# Antibody replacements against cytochrome c6

Target, cytochrome c6: ADIENGERIFTANCAACHAGGNNVIMPEKTLKKDALEANGMNAVSAITYQVTNGKNAMPAFGGRLSDSDIEDVANYVLSQSEQGWD

Starting antibody Fv: VH: EVQLVQSGAEVKKPGESLKISCKGSGYTFTDFSIGWVRQMPGKGLEWMGIIYPEESSTRYSPSFQGQVTISADKSITTAYLQWSSLKASDTAMYYCARFDGKTGYGYWGQGTLVTVSS VL: DIVMTQTPLSSPVTLGQPASISCRSSQSLEESGVFFFLSWLQQRPGQPPRLLIYDTSKRASGVPDRFSGSGAGTDFTLKISRVEAEDVGVYYCMQETPLSATFGGGTKVEIK

In silico complex, binder last:
Amino acid sequence: ADIENGERIFTANCAACHAGGNNVIMPEKTLKKDALEANGMNAVSAITYQVTNGKNAMPAFGGRLSDSDIEDVANYVLSQSEQGWD
Amino acid sequence: EVQLVQSGAEVKKPGESLKISCKGSGYTFTDFSIGWVRQMPGKGLEWMGIIYPEESSTRYSPSFQGQVTISADKSITTAYLQWSSLKASDTAMYYCARFDGKTGYGYWGQGTLVTVSS
Amino acid sequence: DIVMTQTPLSSPVTLGQPASISCRSSQSLEESGVFFFLSWLQQRPGQPPRLLIYDTSKRASGVPDRFSGSGAGTDFTLKISRVEAEDVGVYYCMQETPLSATFGGGTKVEIK
Repeated sequence: ADIENGERIFTANCAACHAGGNNVIMPEKTLKKDALEANGMNAVSAITYQVTNGKNAMPAFGGRLSDSDIEDVANYVLSQSEQGWD
Repeated sequence: EVQLVQSGAEVKKPGESLKISCKGSGYTFTDFSIGWVRQMPGKGLEWMGIIYPEESSTRYSPSFQGQVTISADKSITTAYLQWSSLKASDTAMYYCARFDGKTGYGYWGQGTLVTVSS
Repeated sequence: DIVMTQTPLSSPVTLGQPASISCRSSQSLEESGVFFFLSWLQQRPGQPPRLLIYDTSKRASGVPDRFSGSGAGTDFTLKISRVEAEDVGVYYCMQETPLSATFGGGTKVEIK
């Protein structure tokens, strides 16, 4: 996976809601390590599924972003969660 | 089937308070956001704001920040739009609509006509 | 704030002829740093708005295939290939995010 591309995709599509690993709509459901673990989202496959299909107010990116872009952003999110979103 | 049913028409005087409602049914209410839209007589649509009912998290258009209050009661699957002191310029049709991350605003209420006159 | 500008304001059309409505955003939706849908709504006289097109080009459920949407960046178009009597109303473009939305000024389609 290409983490630099994942960061590019995150910045262009996700950061308005998720900057710093936060969640401006659902403040408790962050992208931080413990929140991902608590919600069963601490795997690339879980993140790619949600990015592809959307959930509630989160947009579905399937058909808009390529499968490889979705994989790259999912890996970026996991990498950042392990690092604490520095 | 997904439905948004709004409260009935209101006739009010300037300075009075008002709270109108939008009841959602046919879906899990706390899974989706509700937006409010104003349409003044003979004019276009204006987005007023949005609420996510699970967290009661709200966002307002800058034009409406401080002018109205958006709220929800998830126990009765209902969103609200509220004025503390109505003005004649608040005369309009008000719609609620459900935001869905896959299709956007796909379901709309029937509208609530609010008339504010001396 | 994103400003959505629609043209024309009024589109009188002979039955069975095409209609085309343009919507321009004040900045590129793709370069805004936030996810955007570009949607088209129909409002028939006396009725609430109805979703026609979402995500630029995807028809909502129950929308006839004579309606099509296209565009990218700042320029978006709704086309009606063959206008029918039931298509009379006002059409709005709408950019929307999970956090906000903005409508175009509307285009009235009427039969001449």

In the starting model, the heavy chain met target loops around Ile25 and Asn56, while the light chain reached target Ala16, Cys17, Ile25, Pro59, Phe61 and Arg64. Numbering is sequential along each chain, and antibody residues are marked heavy or light.

All structures were predicted, and the binding outcomes were computed from them rather than measured. Each candidate was built on the best design so far and compared with it, and only improvements were carried forward.

## Asparagine in place of heavy Lys102, glutamine in place of light Asp55

With these swapped in, the antibody ended up a weaker predicted binder. Heavy Lys102 had rested against target Asn53, and light Asp55 had formed a salt bridge with target Arg64. Neutral glutamine cannot preserve that charge pairing, a possible cause, though no reliable pose emerged.

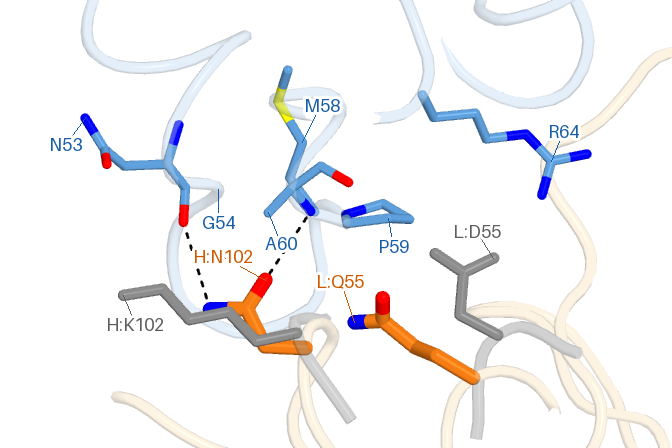
Heavy Asn102 and light Gln55 near target Asn53 and Arg64, with old side chains gray, new ones orange and target residues blue. Here and below, any dashes link polar atoms that lie close in one sampled model; some don't hold up in repeat predictions, and the text doesn't count them.

## Asparagine in place of heavy Ser57, tyrosine in place of heavy Phe99, glycine in place of light Phe36

Predicted engagement intensified, and this became the best design so far. Where serine had only grazed target Ile25, heavy Asn57 hydrogen-bonded to the backbone of target Val24 and Ile25, plausibly through its longer reach. Heavy Tyr99 still met target Ala57, and light Gly36 kept a backbone bond to target Arg64. Light Leu29 gained its own backbone bond to that arginine, and light Phe37 settled against target Pro59 and Arg64. No single replacement could be credited.

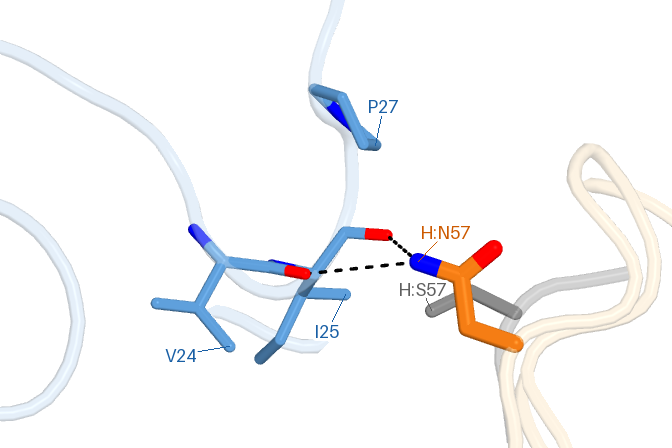
Asparagine in place of heavy Ser57, near target Val24, Ile25 and Pro27.

## Phenylalanine in place of heavy Tyr52, tyrosine in place of light Ser32, phenylalanine in place of light Asp55

When the binder carried these, its predicted affinity fell sharply. Heavy Tyr52 had lain against target Ile25, while light Ser32 and Asp55 had only brushed target Ala12 and Arg64, respectively. The new light-chain rings may have crowded the interface, but the pose was uncertain.

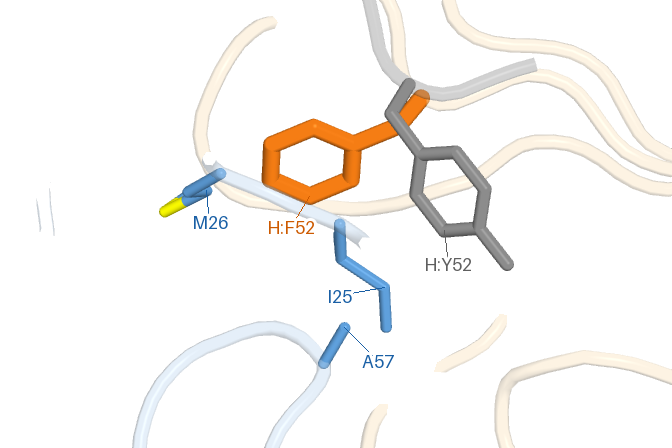
Phenylalanine in place of heavy Tyr52, near target Ile25, Met26 and Ala57.

## Glycine in place of heavy Tyr52, leucine in place of heavy Tyr99, tyrosine in place of light Phe35

The computed verdict was a severely impaired binder, with no dependable pose. The heavy tyrosines had covered target Ile25 and Ala57, so losing their rings probably removed useful nonpolar packing. Light Phe35 had only skimmed target Ala12, Asn13 and Ala16.

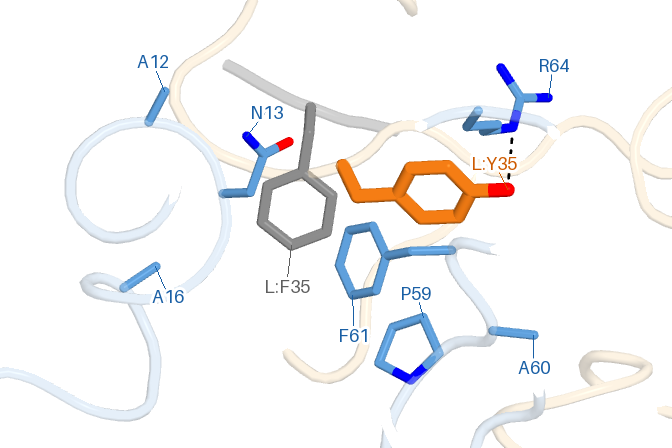
Tyrosine in place of light Phe35, near target Ala12, Asn13 and Ala16.

## Aspartate in place of heavy Asn57, asparagine in place of light Phe35, aspartate in place of light Gly36

These swaps left a far weaker predicted binder that could not be placed reliably. Aspartate lacks the amide donor that heavy Asn57 could offer the backbone of target Val24 and Ile25. The light replacements may also have disturbed the loop's backbone bond to target Arg64.

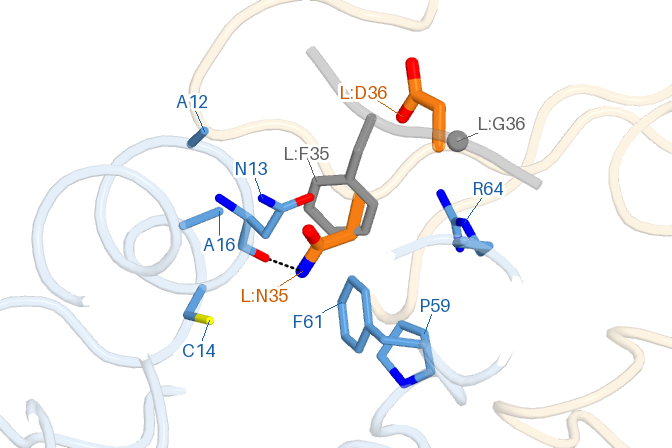
Light Asn35 and Asp36 near target Asn13, Pro59 and Arg64.

## Histidine in place of heavy Asp31, glutamate in place of light Leu29

Modelled engagement waned steeply. Heavy Asp31 had leaned on target Asn56, and light Leu29 had bonded to target Arg64 through its backbone. Glutamate could in principle keep that bond, and without a trustworthy pose the contacts left the loss unexplained.

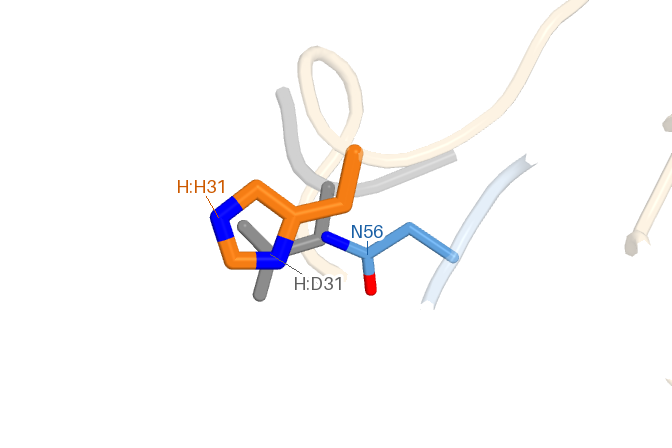
Histidine in place of heavy Asp31, near target Asn56.

## Serine in place of heavy Asn57, phenylalanine in place of heavy Tyr99, proline in place of heavy Gly101

With these aboard, predicted affinity fell and the pose became uncertain. Two replacements restored starting residues. The third put proline, which is rigid and lacks a backbone NH, where heavy Gly101 had bonded to the backbone of target Asn56, possibly breaking that pairing.

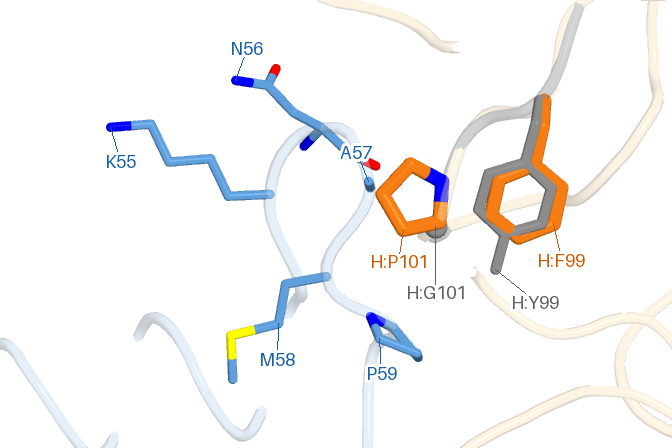
Heavy Pro101 and Phe99, laid onto the earlier pose, near target Asn56 and Ala57.

## Glycine in place of heavy Glu55, serine in place of heavy Asn57, glutamine in place of light Phe35

The computed verdict was a roughly equivalent binder, which was not kept. Heavy Gly55 gave up contact with target Pro27 but removed a negative charge near target Glu28. Heavy Ser57 kept the bond to target Val24, and light Gln35 met target Asn13. Target Arg64 regained its salt bridge with light Asp55 but lost its bond to light Leu29. Gains and losses may have cancelled.

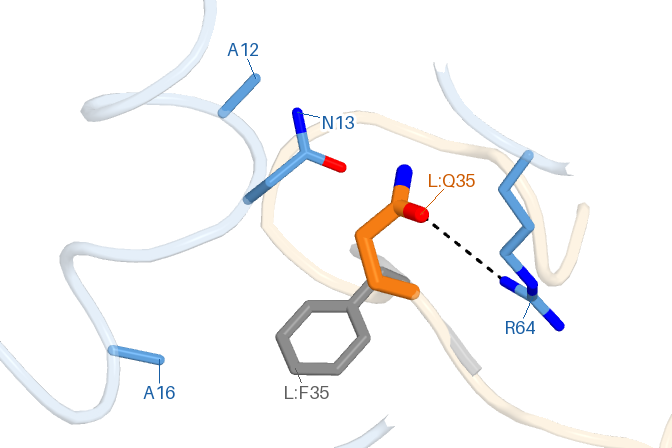
Glutamine in place of light Phe35, near target Ala12, Asn13 and Ala16.

## Isoleucine in place of heavy Tyr99, glutamate in place of heavy Gly101, tyrosine in place of heavy Lys102

Swapping these in gave a much weaker predicted binder with unresolved contacts. This loop had laid a ring on target Ala57 and paired its backbone with target Asn56. So close an approach may leave little room for a side chain at heavy position 101.

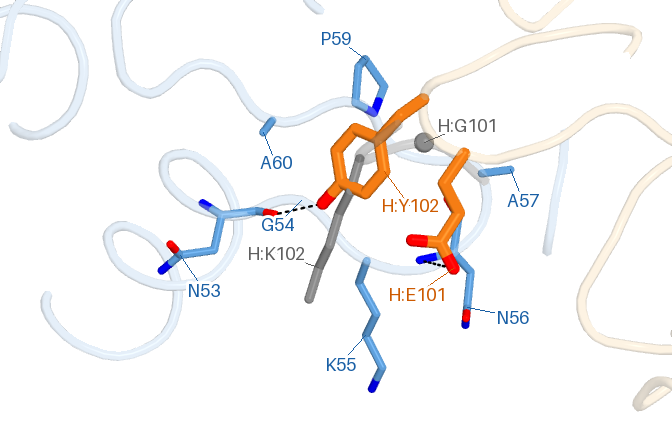
Heavy Glu101 and Tyr102 near target Asn53, Asn56 and Ala60.

## Proline in place of heavy Glu55, tyrosine in place of light Ser32, phenylalanine in place of light Leu99

Predicted engagement dropped sharply. Heavy Glu55 had contacted target Pro27, light Ser32 had grazed target Ala12, and light Leu99 had fitted against target Cys17 and Ile25. Oversized rings or a stiffened loop could be responsible, but no firm pose distinguished them.

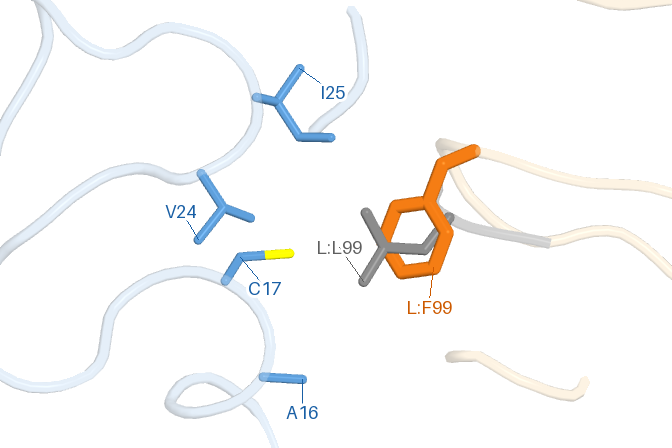
Phenylalanine in place of light Leu99, near target Cys17 and Ile25.

## Arginine in place of heavy Glu55, glutamate in place of light Gly33, valine in place of light Leu99

Once the binder carried these, its expected affinity plunged, and no convincing pose remained. Arginine removed the like-charge pairing with target Glu28. However, glutamate may have disrupted the backbone bond between light Gly33 and target Ala12, and valine may have fallen short of target Cys17 and Ile25.

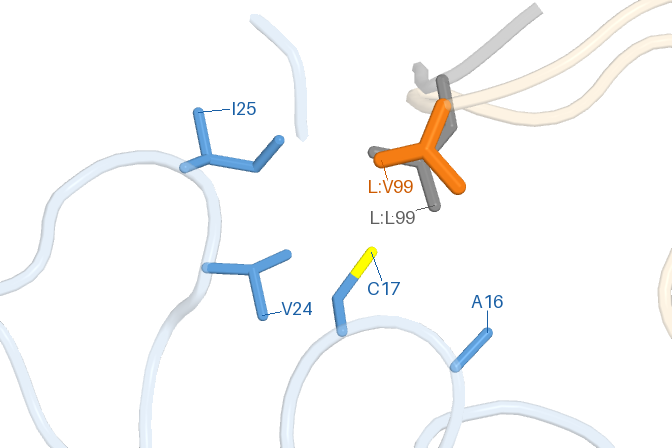
Valine in place of light Leu99, near target Cys17 and Ile25.

## Asparagine in place of light Leu29, leucine in place of light Ser32

The predicted verdict was an impaired binder. The old residues had offered a backbone bond to target Arg64 and a glancing contact with target Ala12. Neither explained a side-chain preference, and the new arrangement was unclear.

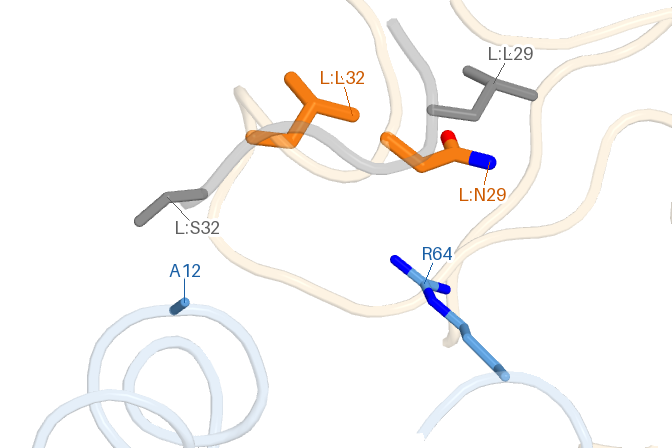
Light Asn29 and Leu32 near target Ala12 and Arg64.

## Glycine in place of heavy Tyr99, threonine in place of heavy Gly101

With this pair swapped in, the antibody ended up far weaker in prediction and lacked a credible pose. Glycine removed the ring that had met target Ala57, while branched threonine may have obstructed the backbone's approach to target Asn56.

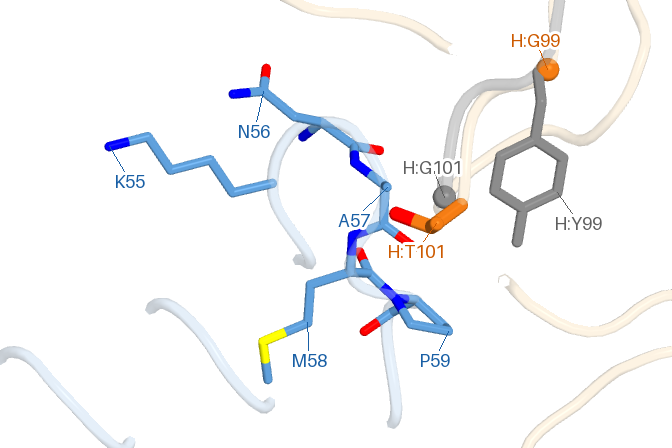
Heavy Thr101 and Gly99, laid onto the earlier pose, near target Asn56 and Ala57.

## Leucine in place of heavy Pro53, leucine in place of light Glu30

Modelled engagement intensified greatly, making this the best design so far. Heavy position 53 had no steady target contact before or after, and light Leu30 gained only a slight touch on target Arg64.

The clearer changes were in neighbours. Heavy Glu54 gained packing against target Met26 and a salt bridge with target Lys29, while heavy Glu55 shifted from target Pro27 to Met26. Removing proline may have let the loop settle differently, though neither replacement was tested alone.

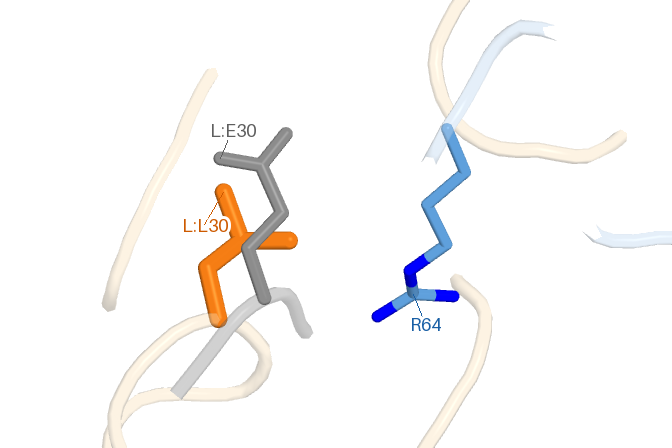
Leucine in place of light Glu30, near target Arg64.

## Tyrosine in place of heavy Phe32, glycine in place of heavy Glu55, alanine in place of light Phe35

When the binder carried these, predicted affinity rose, and all three were kept. Heavy Tyr32 brushed target Asn56 as phenylalanine had, and heavy Gly55 retained little contact with target Met26.

Where light Phe35 had merely skimmed the surface, alanine paired its backbone with target Asn13 and nestled against target Phe61. Light Gly33 gained backbone bonds with target Ala15 and Ala16, and light Val34 met target Ala16, although light Leu29 lost its bond to target Arg64. The smaller side chain plausibly let this loop lie closer, but its effect was not isolated.

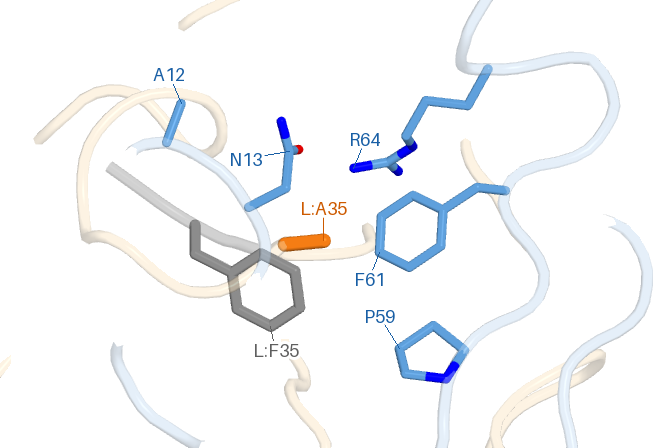
Alanine in place of light Phe35, near target Asn13 and Phe61.

## Glutamate in place of heavy Ser33, leucine in place of heavy Tyr52, leucine in place of light Phe37

The computed verdict was a greatly impaired binder. Heavy Tyr52 had pressed against target Ile25 and Ala57, and light Phe37 against target Pro59 and Arg64. Both leucines made only marginal contact, as did heavy Glu33, and heavy Glu54 lost its salt bridge. Broad rings apparently covered these surfaces better.

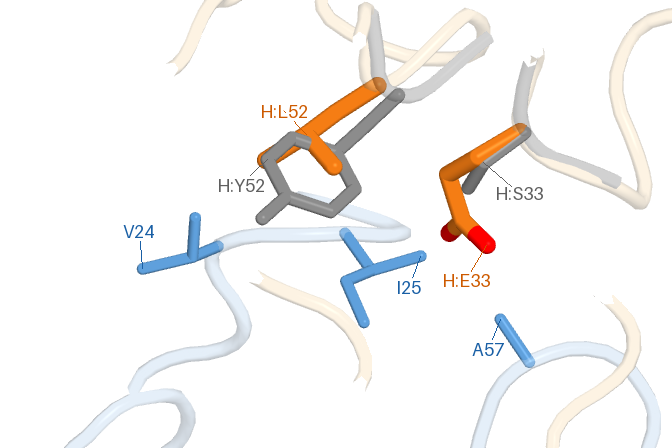
Heavy Leu52 and Glu33 near target Val24, Ile25 and Ala57, with the old binder laid onto the new pose.

## Aspartate in place of heavy Glu54, serine in place of light Gly33, leucine in place of light Phe37

These swaps produced a weaker predicted binder. Heavy Asp54 kept contact with target Met26 and Asn56 but lost the bridge to target Lys29, probably being too short. Light Ser33 lost glycine's backbone bonds along the target helix, and light Leu37 again only grazed target Arg64.

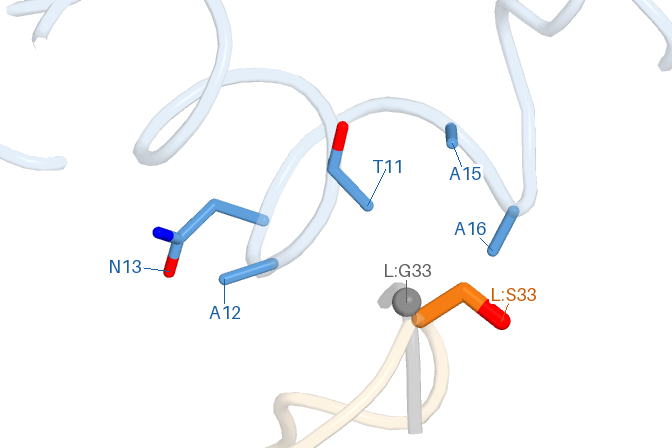
Serine in place of light Gly33, near target Ala12, Ala15 and Ala16.

## Histidine in place of heavy Glu54, valine in place of heavy Gly55, aspartate in place of light Pro98

Predicted engagement waned severely, leaving the pose in doubt. Histidine lacks the negative charge that had paired with target Lys29, and aspartate put a charge where light Pro98 had rested on nonpolar target Pro59. Either could have hurt, as could valine's bulk near target Met26.

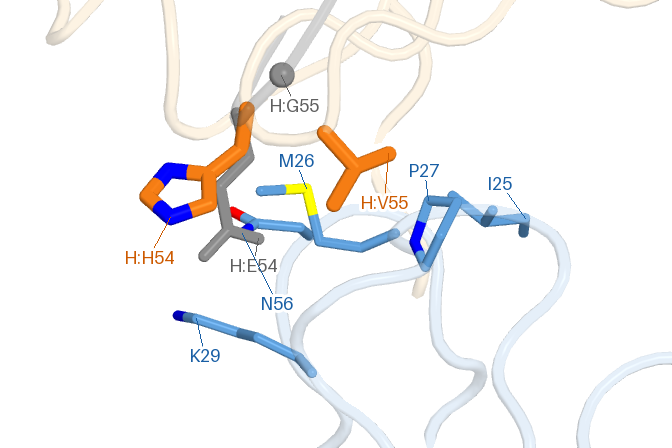
Heavy His54 and Val55, laid onto the earlier pose, near target Met26, Lys29 and Asn56.

## The best design and what the predictions favor

The best design overall carried heavy Tyr32, Leu53, Gly55, Asn57 and Tyr99, with light Leu30, Ala35 and Gly36. It was predicted to bind far better than the start, with moderate confidence in its interface.

Final sequence: VH: EVQLVQSGAEVKKPGESLKISCKGSGYTFTDYSIGWVRQMPGKGLEWMGIIYLEGSNTRYSPSFQGQVTISADKSITTAYLQWSSLKASDTAMYYCARYDGKTGYGYWGQGTLVTVSS VL: DIVMTQTPLSSPVTLGQPASISCRSSQSLLESGVAGFLSWLQQRPGQPPRLLIYDTSKRASGVPDRFSGSGAGTDFTLKISRVEAEDVGVYYCMQETPLSATFGGGTKVEIK

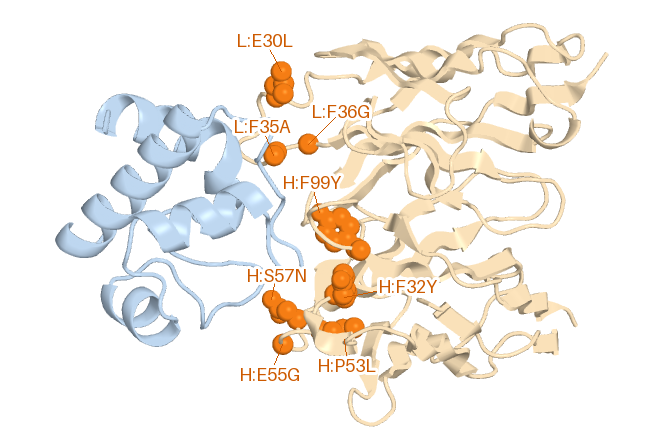
The final complex, with the target pale blue, the binder pale orange and side chains that differ from the start as orange spheres.

The predictions favor aromatic rings at heavy 52 and 99, over target Ile25 and Ala57, and at light 37, over target Pro59 and Arg64. Nonpolar light Pro98 and Leu99 extend that packing across target Pro59, Cys17 and Ile25. The favored polar partners are heavy Glu54 for target Lys29, light Asp55 for target Arg64, and a hydrogen-bond donor at heavy 57 for the backbone around target Ile25.

They also favor small residues where backbones meet: glycine at heavy 101 and light 33, and alanine at light 35. Because replacements came in groups, these preferences remain inferences. The models argue against enlarging those glycines, trading the contact rings for aliphatic side chains, and shortening or neutralizing the acids that reach target Lys29 and Arg64.